The target was a DUF4157 domain-containing protein.

Target sequence: MPLVRSLRQAGYTVLFAKPPVQGAYGATNARKKMVWLAPITVELGIARQALIHEAVHAAQGCPKGKLTTIGWSYGLLPVVEREMKGVLYRNYPHAKHDVEREAFMMQGHPKAFELIAAALKQRCR

Starting minibinder sequence: MRRLDEDFEERAAEFLAAAEEISDPEELEQLAPYFITIILLANRFSEEEALELKRIARRFIEDPSAREEARREFRAFVERLRRQ

All structures, and all judgments of whether a swap strengthened, weakened or preserved binding, were computed rather than measured.

## Variant 1: L40F

L40F put an aromatic ring in helix 2 of the binder. The starting design could not be placed reliably on the target, so L40 had no assignable contacts. Following the swap, the binder was predicted to bind about as tightly as before. Its placement remained uncertain, leaving no structural explanation, and the starting sequence stayed the working design.

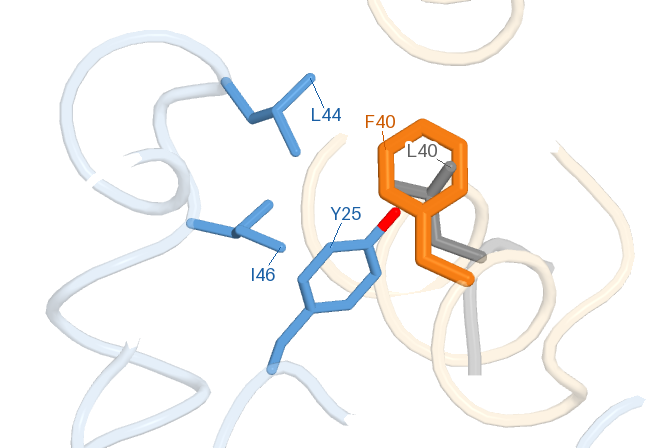
Binder swap L40F near target Y25, L44 and I46, with the old side chain in gray, the new one in orange and target residues in blue. Here and below, any dashes link polar atoms that lie close in one sampled model; the text counts only contacts that most of the models share.

## Variant 2: F35Y+A42G

F35Y+A42G altered two helix 2 residues, neither of which had assignable contacts. The variant's predicted grip on the target was tighter than before, and it became the working design. A defined complex emerged, in which binder Y35 lay against target E83 and hydrogen-bonded to it, while G42 grazed target V87, R90 and N91. The added hydroxyl may have anchored the helix, and removing a methyl may have allowed a closer approach, but neither swap was tested alone.

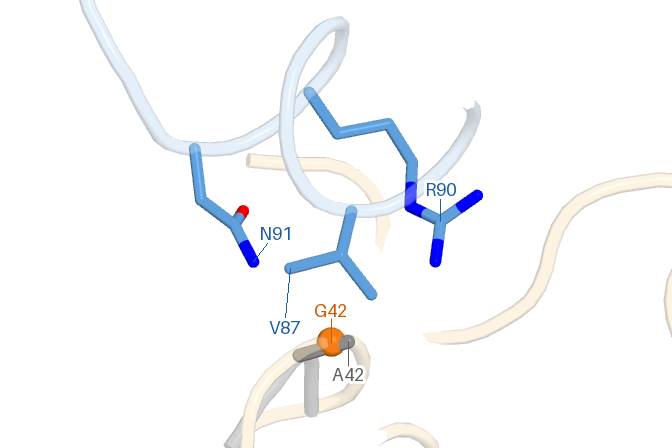
Binder swap A42G with target V87, R90 and N91.

## Variant 3: A50R

A50R replaced a helix 3 alanine that rested against target L44. This variant was predicted to bind far less tightly than the working design and was dropped. It no longer had a reliable placement. A long, charged arginine probably could not fit where a methyl group had met the target's leucine.

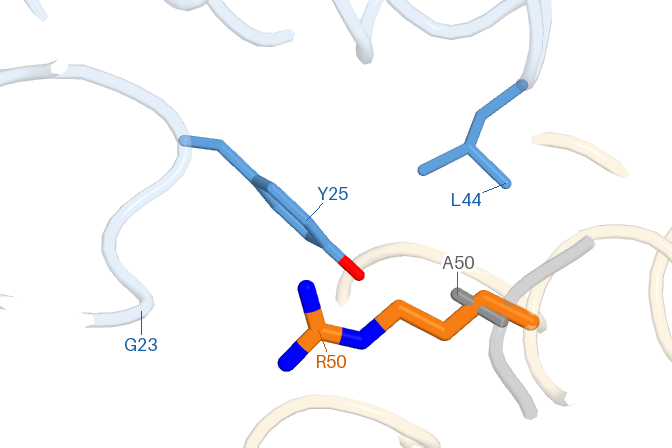
Binder swap A50R with target G23, Y25 and L44.

## Variant 4: F8M+E47N

F8M+E47N changed F8 in helix 1, which brushed target E83, and E47 in helix 3, which lay against target I40. In this binder, the pair greatly reduced predicted binding and was not kept. No dependable complex was obtained. The shorter asparagine may have lost contact with I40, although removing the F8 ring could also have been responsible.

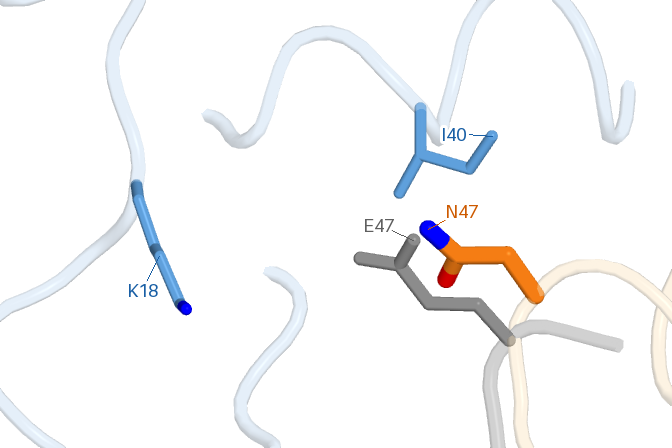
Binder swap E47N with target K18 and I40.

## Variant 5: R11V+E14Q

R11V+E14Q removed two charges from helix 1. Binder R11 had formed a salt bridge with target E83 and leaned on R82, close to the like charge of R90. Binder E14 had formed a salt bridge with target R82 and contacted V79. The variant was predicted to bind more loosely and was set aside. Its position became uncertain, plausibly because neither new side chain could pair with the target's adjacent charges.

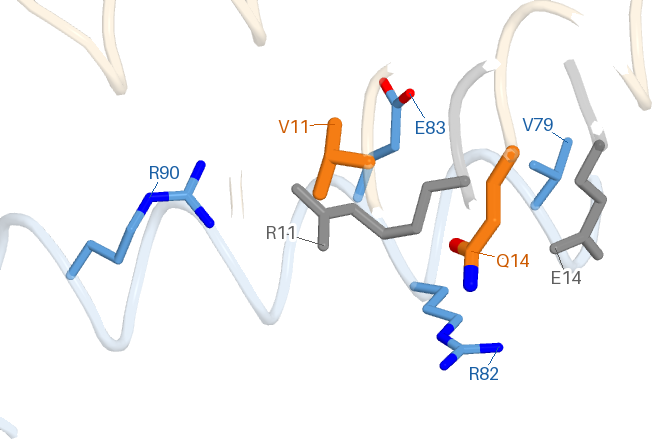
Binder swaps R11V+E14Q with target V79, R82, E83 and R90.

## Variant 6: L51K

L51K replaced a helix 3 leucine that sat against target E43 and L44. Following the swap, the binder was expected to bind less tightly, and L51 was retained. The variant could not be positioned with confidence. Although lysine might have paired with E43, the result suggested that nonpolar contact mattered more here.

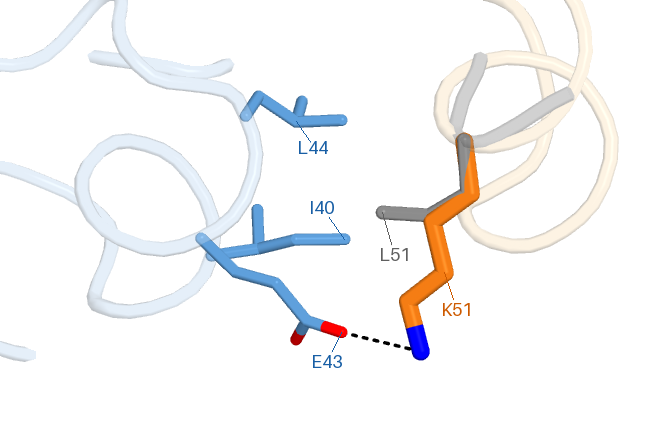
Binder swap L51K with target I40, E43 and L44.

## Variant 7: I38L

I38L moved the branch point of a helix 2 side chain that contacted target E83 and F104. The variant's modelled grip was far tighter than before, and the swap joined the working design. L38 kept both contacts and also reached target M84, while the backbone of binder G42 gained a hydrogen bond to target R90. Because leucine and isoleucine are the same size, the gain probably came from a better shape match, perhaps helped by leucine's greater preference for helices.

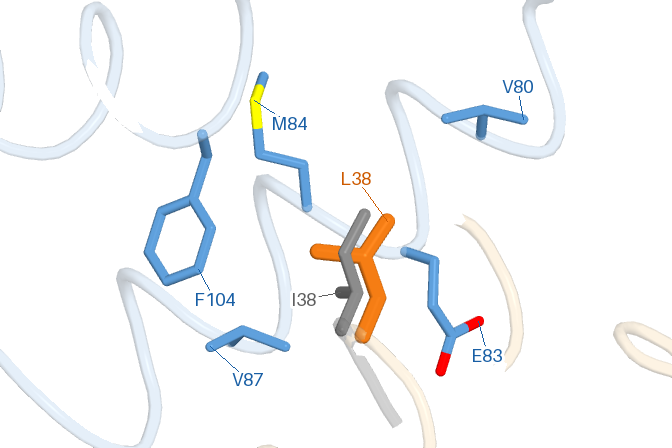
Binder swap I38L with target V80, E83, M84, V87 and F104.

## Variant 8: L41A

L41A shortened a helix 2 residue that lay against target Y25 and F104 and made a backbone hydrogen bond to N91. This variant was predicted to bind more tightly than the working design and replaced it. A41 retained only the F104 contact, and binder T37 gained a hydrogen bond to target Q107. Binder E14 and I39 lost their packing against target V79 and E83, respectively, and the bond from G42 to target R90 disappeared. The smaller residue may have let the helix settle differently, but with these losses the contacts did not fully explain the gain.

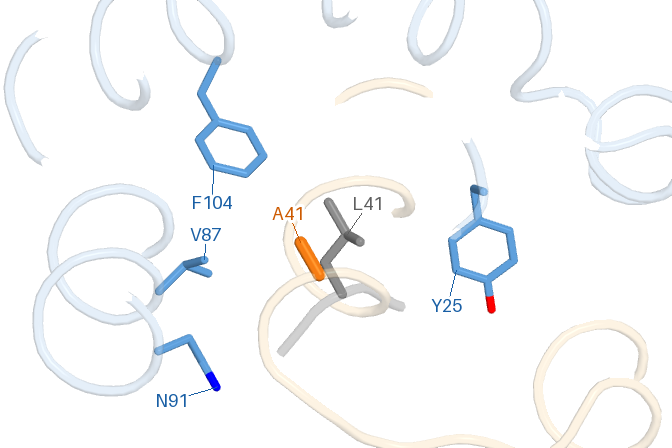
Binder swap L41A with target Y25, V87, N91 and F104.

## Variant 9: E14F+A41E+E47Q

E14F+A41E+E47Q affected all three helices. E14 had formed a salt bridge with target R82, A41 had met target F104, and E47 had met target I40. Together, the swaps sharply reduced computed binding and were discarded. No trustworthy placement remained. A carboxylate beside the F104 ring and the loss of the R82 pairing were both plausible causes, but their effects could not be separated.

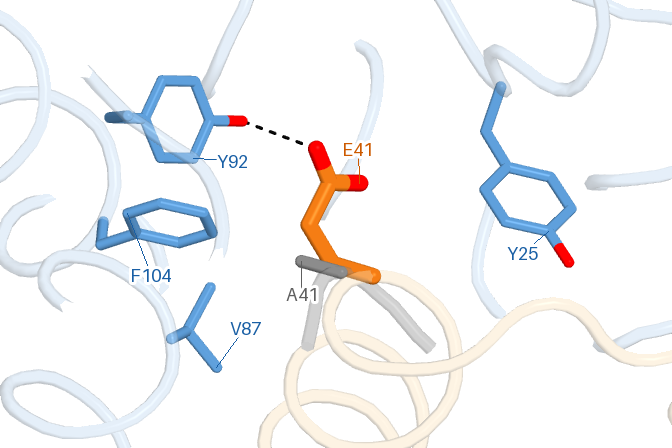
Binder swap A41E with target Y25, V87, Y92 and F104.

## Variant 10: R11A+P33Y+L40M

R11A+P33Y+L40M removed the helix 1 arginine that engaged target R82 and E83 and changed two helix 2 residues. P33 had skimmed target G45, I46 and Q49, and L40 had rested on target Y25. The variant was predicted to bind far more loosely and was not carried forward. Its contacts could not be assigned. Losing the E83 salt bridge may have contributed, as in variant 5, as might the bulk of tyrosine at position 33.

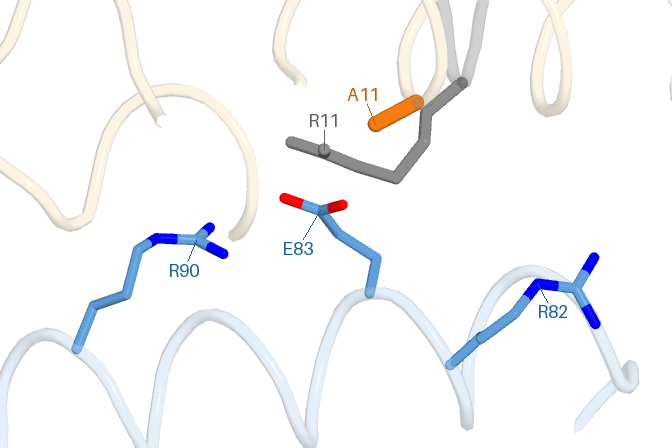
Binder swap R11A with target R82, E83 and R90.

## Variant 11: F15Y+Y34N+G42Y

F15Y+Y34N+G42Y changed one residue in helix 1 and two in helix 2. F15 had contacted target V79, and G42 had grazed target V87 and N91. Y34 had nestled among target L76, V80, F104, Q107 and G108, hydrogen-bonding to the F104 backbone. Following these swaps, the binder was predicted to bind far less tightly, and none was kept.

Y15 only brushed target V79, N34 made slight contact with target Q49, Q107 and G108, and Y42 pressed against target G86, V87 and R90. Binder I39 gained packing against target E83, but Y35 lost its hydrogen bond there. Adding bulk at position 42 while removing it at 34 may have shifted helix 2.

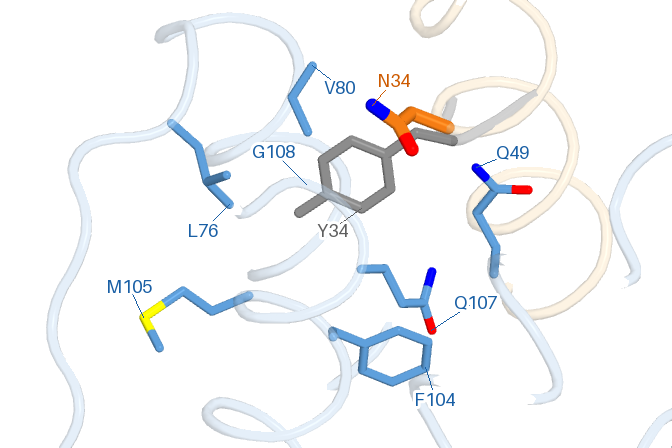
Binder swap Y34N with target Q49, L76, V80, F104, M105, Q107 and G108.

## Variant 12: P33S

P33S replaced the helix 2 proline that lightly contacted target G45, I46 and Q49. The variant's predicted grip was neither appreciably tighter nor looser than before, so the working design stood. S33 hydrogen-bonded to the backbone of target G45, and binder E14 regained contact with target V79. The new bond may have done little more than repay the cost of removing water from its partners.

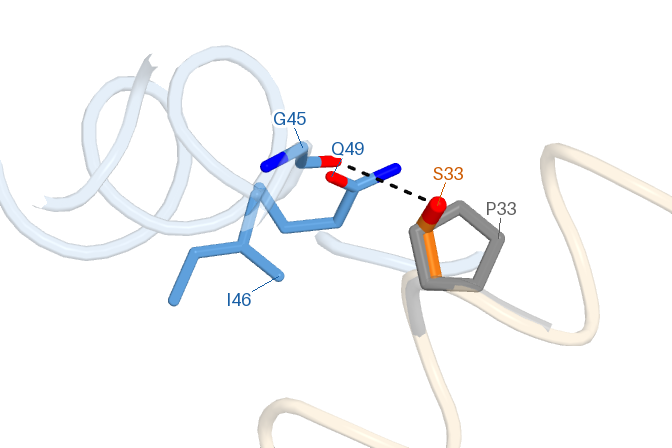
Binder swap P33S with target G45, I46 and Q49.

## Variant 13: Y34Q

Y34Q removed the helix 2 ring that contacted target L76, V80, F104, Q107 and G108, along with its hydrogen bond to the F104 backbone. This variant was computed to bind about as tightly as the working design and was not adopted. Q34 packed only against target V80, and binder T37 lost its contacts with target I46, Q49 and Q107. However, binder L38 gained contact with target V87, and I39 with target E83, which may have compensated. The ring thus appeared dispensable, so its loss alone was unlikely to explain variant 11.

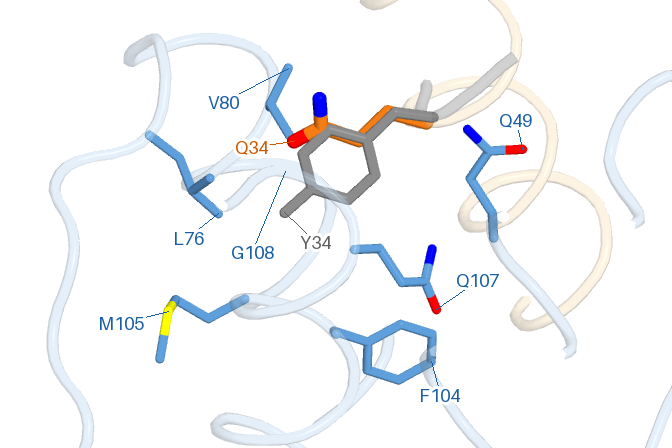
Binder swap Y34Q with target Q49, L76, V80, F104, M105, Q107 and G108.

## Variant 14: P33S+I36L+I39V

P33S+I36L+I39V changed three helix 2 residues with only glancing contacts: P33 with target G45, I46 and Q49, I36 with target I46, and I39 with target E83. In this binder, the combination boosted predicted binding and was carried into the working design. S33 again bonded to the target G45 backbone, L36 settled against I46, and V39 still only grazed E83. Since P33S alone had been neutral, the gain seemed to require at least one other swap, with the closer fit of L36 a plausible contributor.

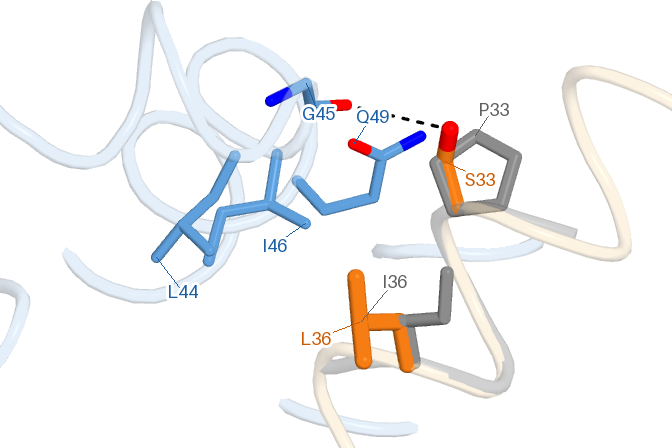
Binder swaps P33S+I36L with target L44, G45, I46 and Q49.

## Variant 15: R11I+L31R+E47K

R11I+L31R+E47K altered the charge of each helix. R11 had engaged target R82 and E83 near R90, L31 had rested on target L77, and E47 had contacted target I40 and formed a salt bridge with K18. The variant was predicted to bind much more loosely and was dropped.

I11 lay against target V80 and E83, R31 found no stable partner, and K47 kept its I40 contact but paired with target E43 instead. Binder D5 and D7 came close to the like charge of target E83, with D7 also meeting R82. Binder E14 lost its salt bridge, Y34 its packing against target F104, and Y35 its hydrogen bond. Disrupted charge pairing around E83 and the lost L77 contact may both have contributed.

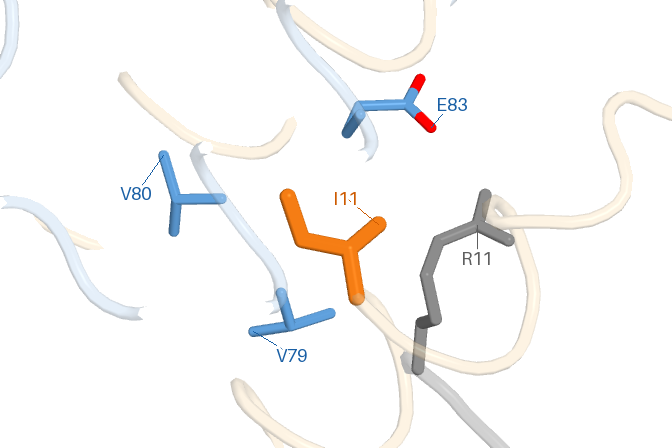
Binder swap R11I, with the old binder laid onto the new pose, beside target V79, V80 and E83.

## Variant 16: N43H

N43H changed a binder loop residue that had no persistent contact with the target. Following the swap, the binder was expected to bind about as tightly as the working design, and N43 was retained. H43 brushed target E83 and R90. Binder E14 and Y35 gained packing against target V79, and V39 against E83, but T37 lost its hydrogen bond to target Q107. These changes may have offset one another.

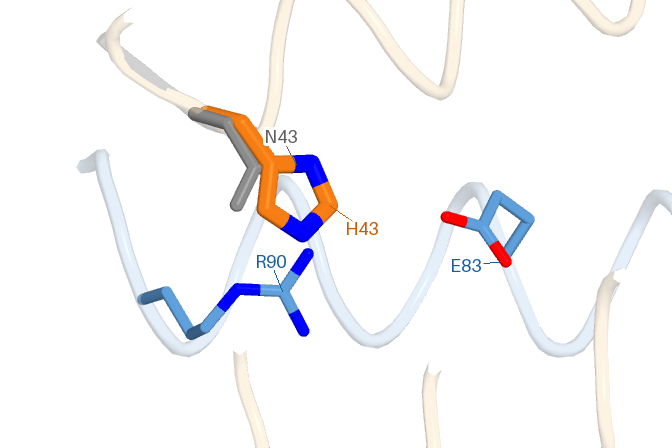
Binder swap N43H with target E83 and R90.

## Final design and interface preferences

The best design carried P33S+F35Y+I36L+I38L+I39V+L41A+A42G. It was predicted to bind far more tightly than the starting design, through a confidently modelled interface.

Final sequence: MRRLDEDFEERAAEFLAAAEEISDPEELEQLASYYLTLVLAGNRFSEEEALELKRIARRFIEDPSAREEARREFRAFVERLRRQ

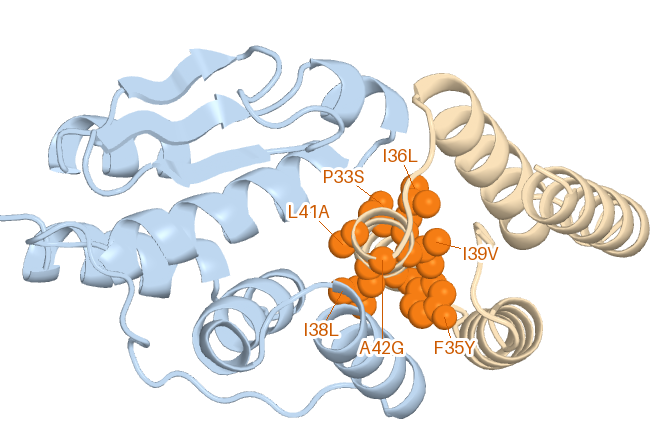
The whole final complex, with the target in pale blue, the binder in pale orange and side chains that differ from the start as orange spheres.

The predictions favored an interface centred on binder helix 2. Single swaps supported leucine over isoleucine at position 38, against target E83, M84 and F104, and alanine over leucine at 41, beside F104. Combined swaps supported a hydrogen-bonding tyrosine at 35 for target E83, glycine at 42, and leucine at 36 against target I46. Binder S33, Y34 and T37 supplied further hydrogen bonds, although proline at 33 and glutamine at 34 did about as well in single comparisons.

On the flanks, the favored design paired binder D5, R11, E14 and E47 with the opposite charges of target R90, E83, R82 and K18, respectively. Nonpolar binder F15, L31 and L40 covered target V79, L77 and Y25, while binder A50, L51 and K54 gathered around target L44.

The predictions argued most directly against long, positively charged side chains at binder positions 50 and 51. They also disfavored combinations that removed the charged partners at 11, 14 or 47, introduced charge at 31 or 41, or put a large ring at 33 or 42. Overall, they favored a closely fitting central helix with small residues at 41 and 42, flanked by matched charges and intact nonpolar contacts.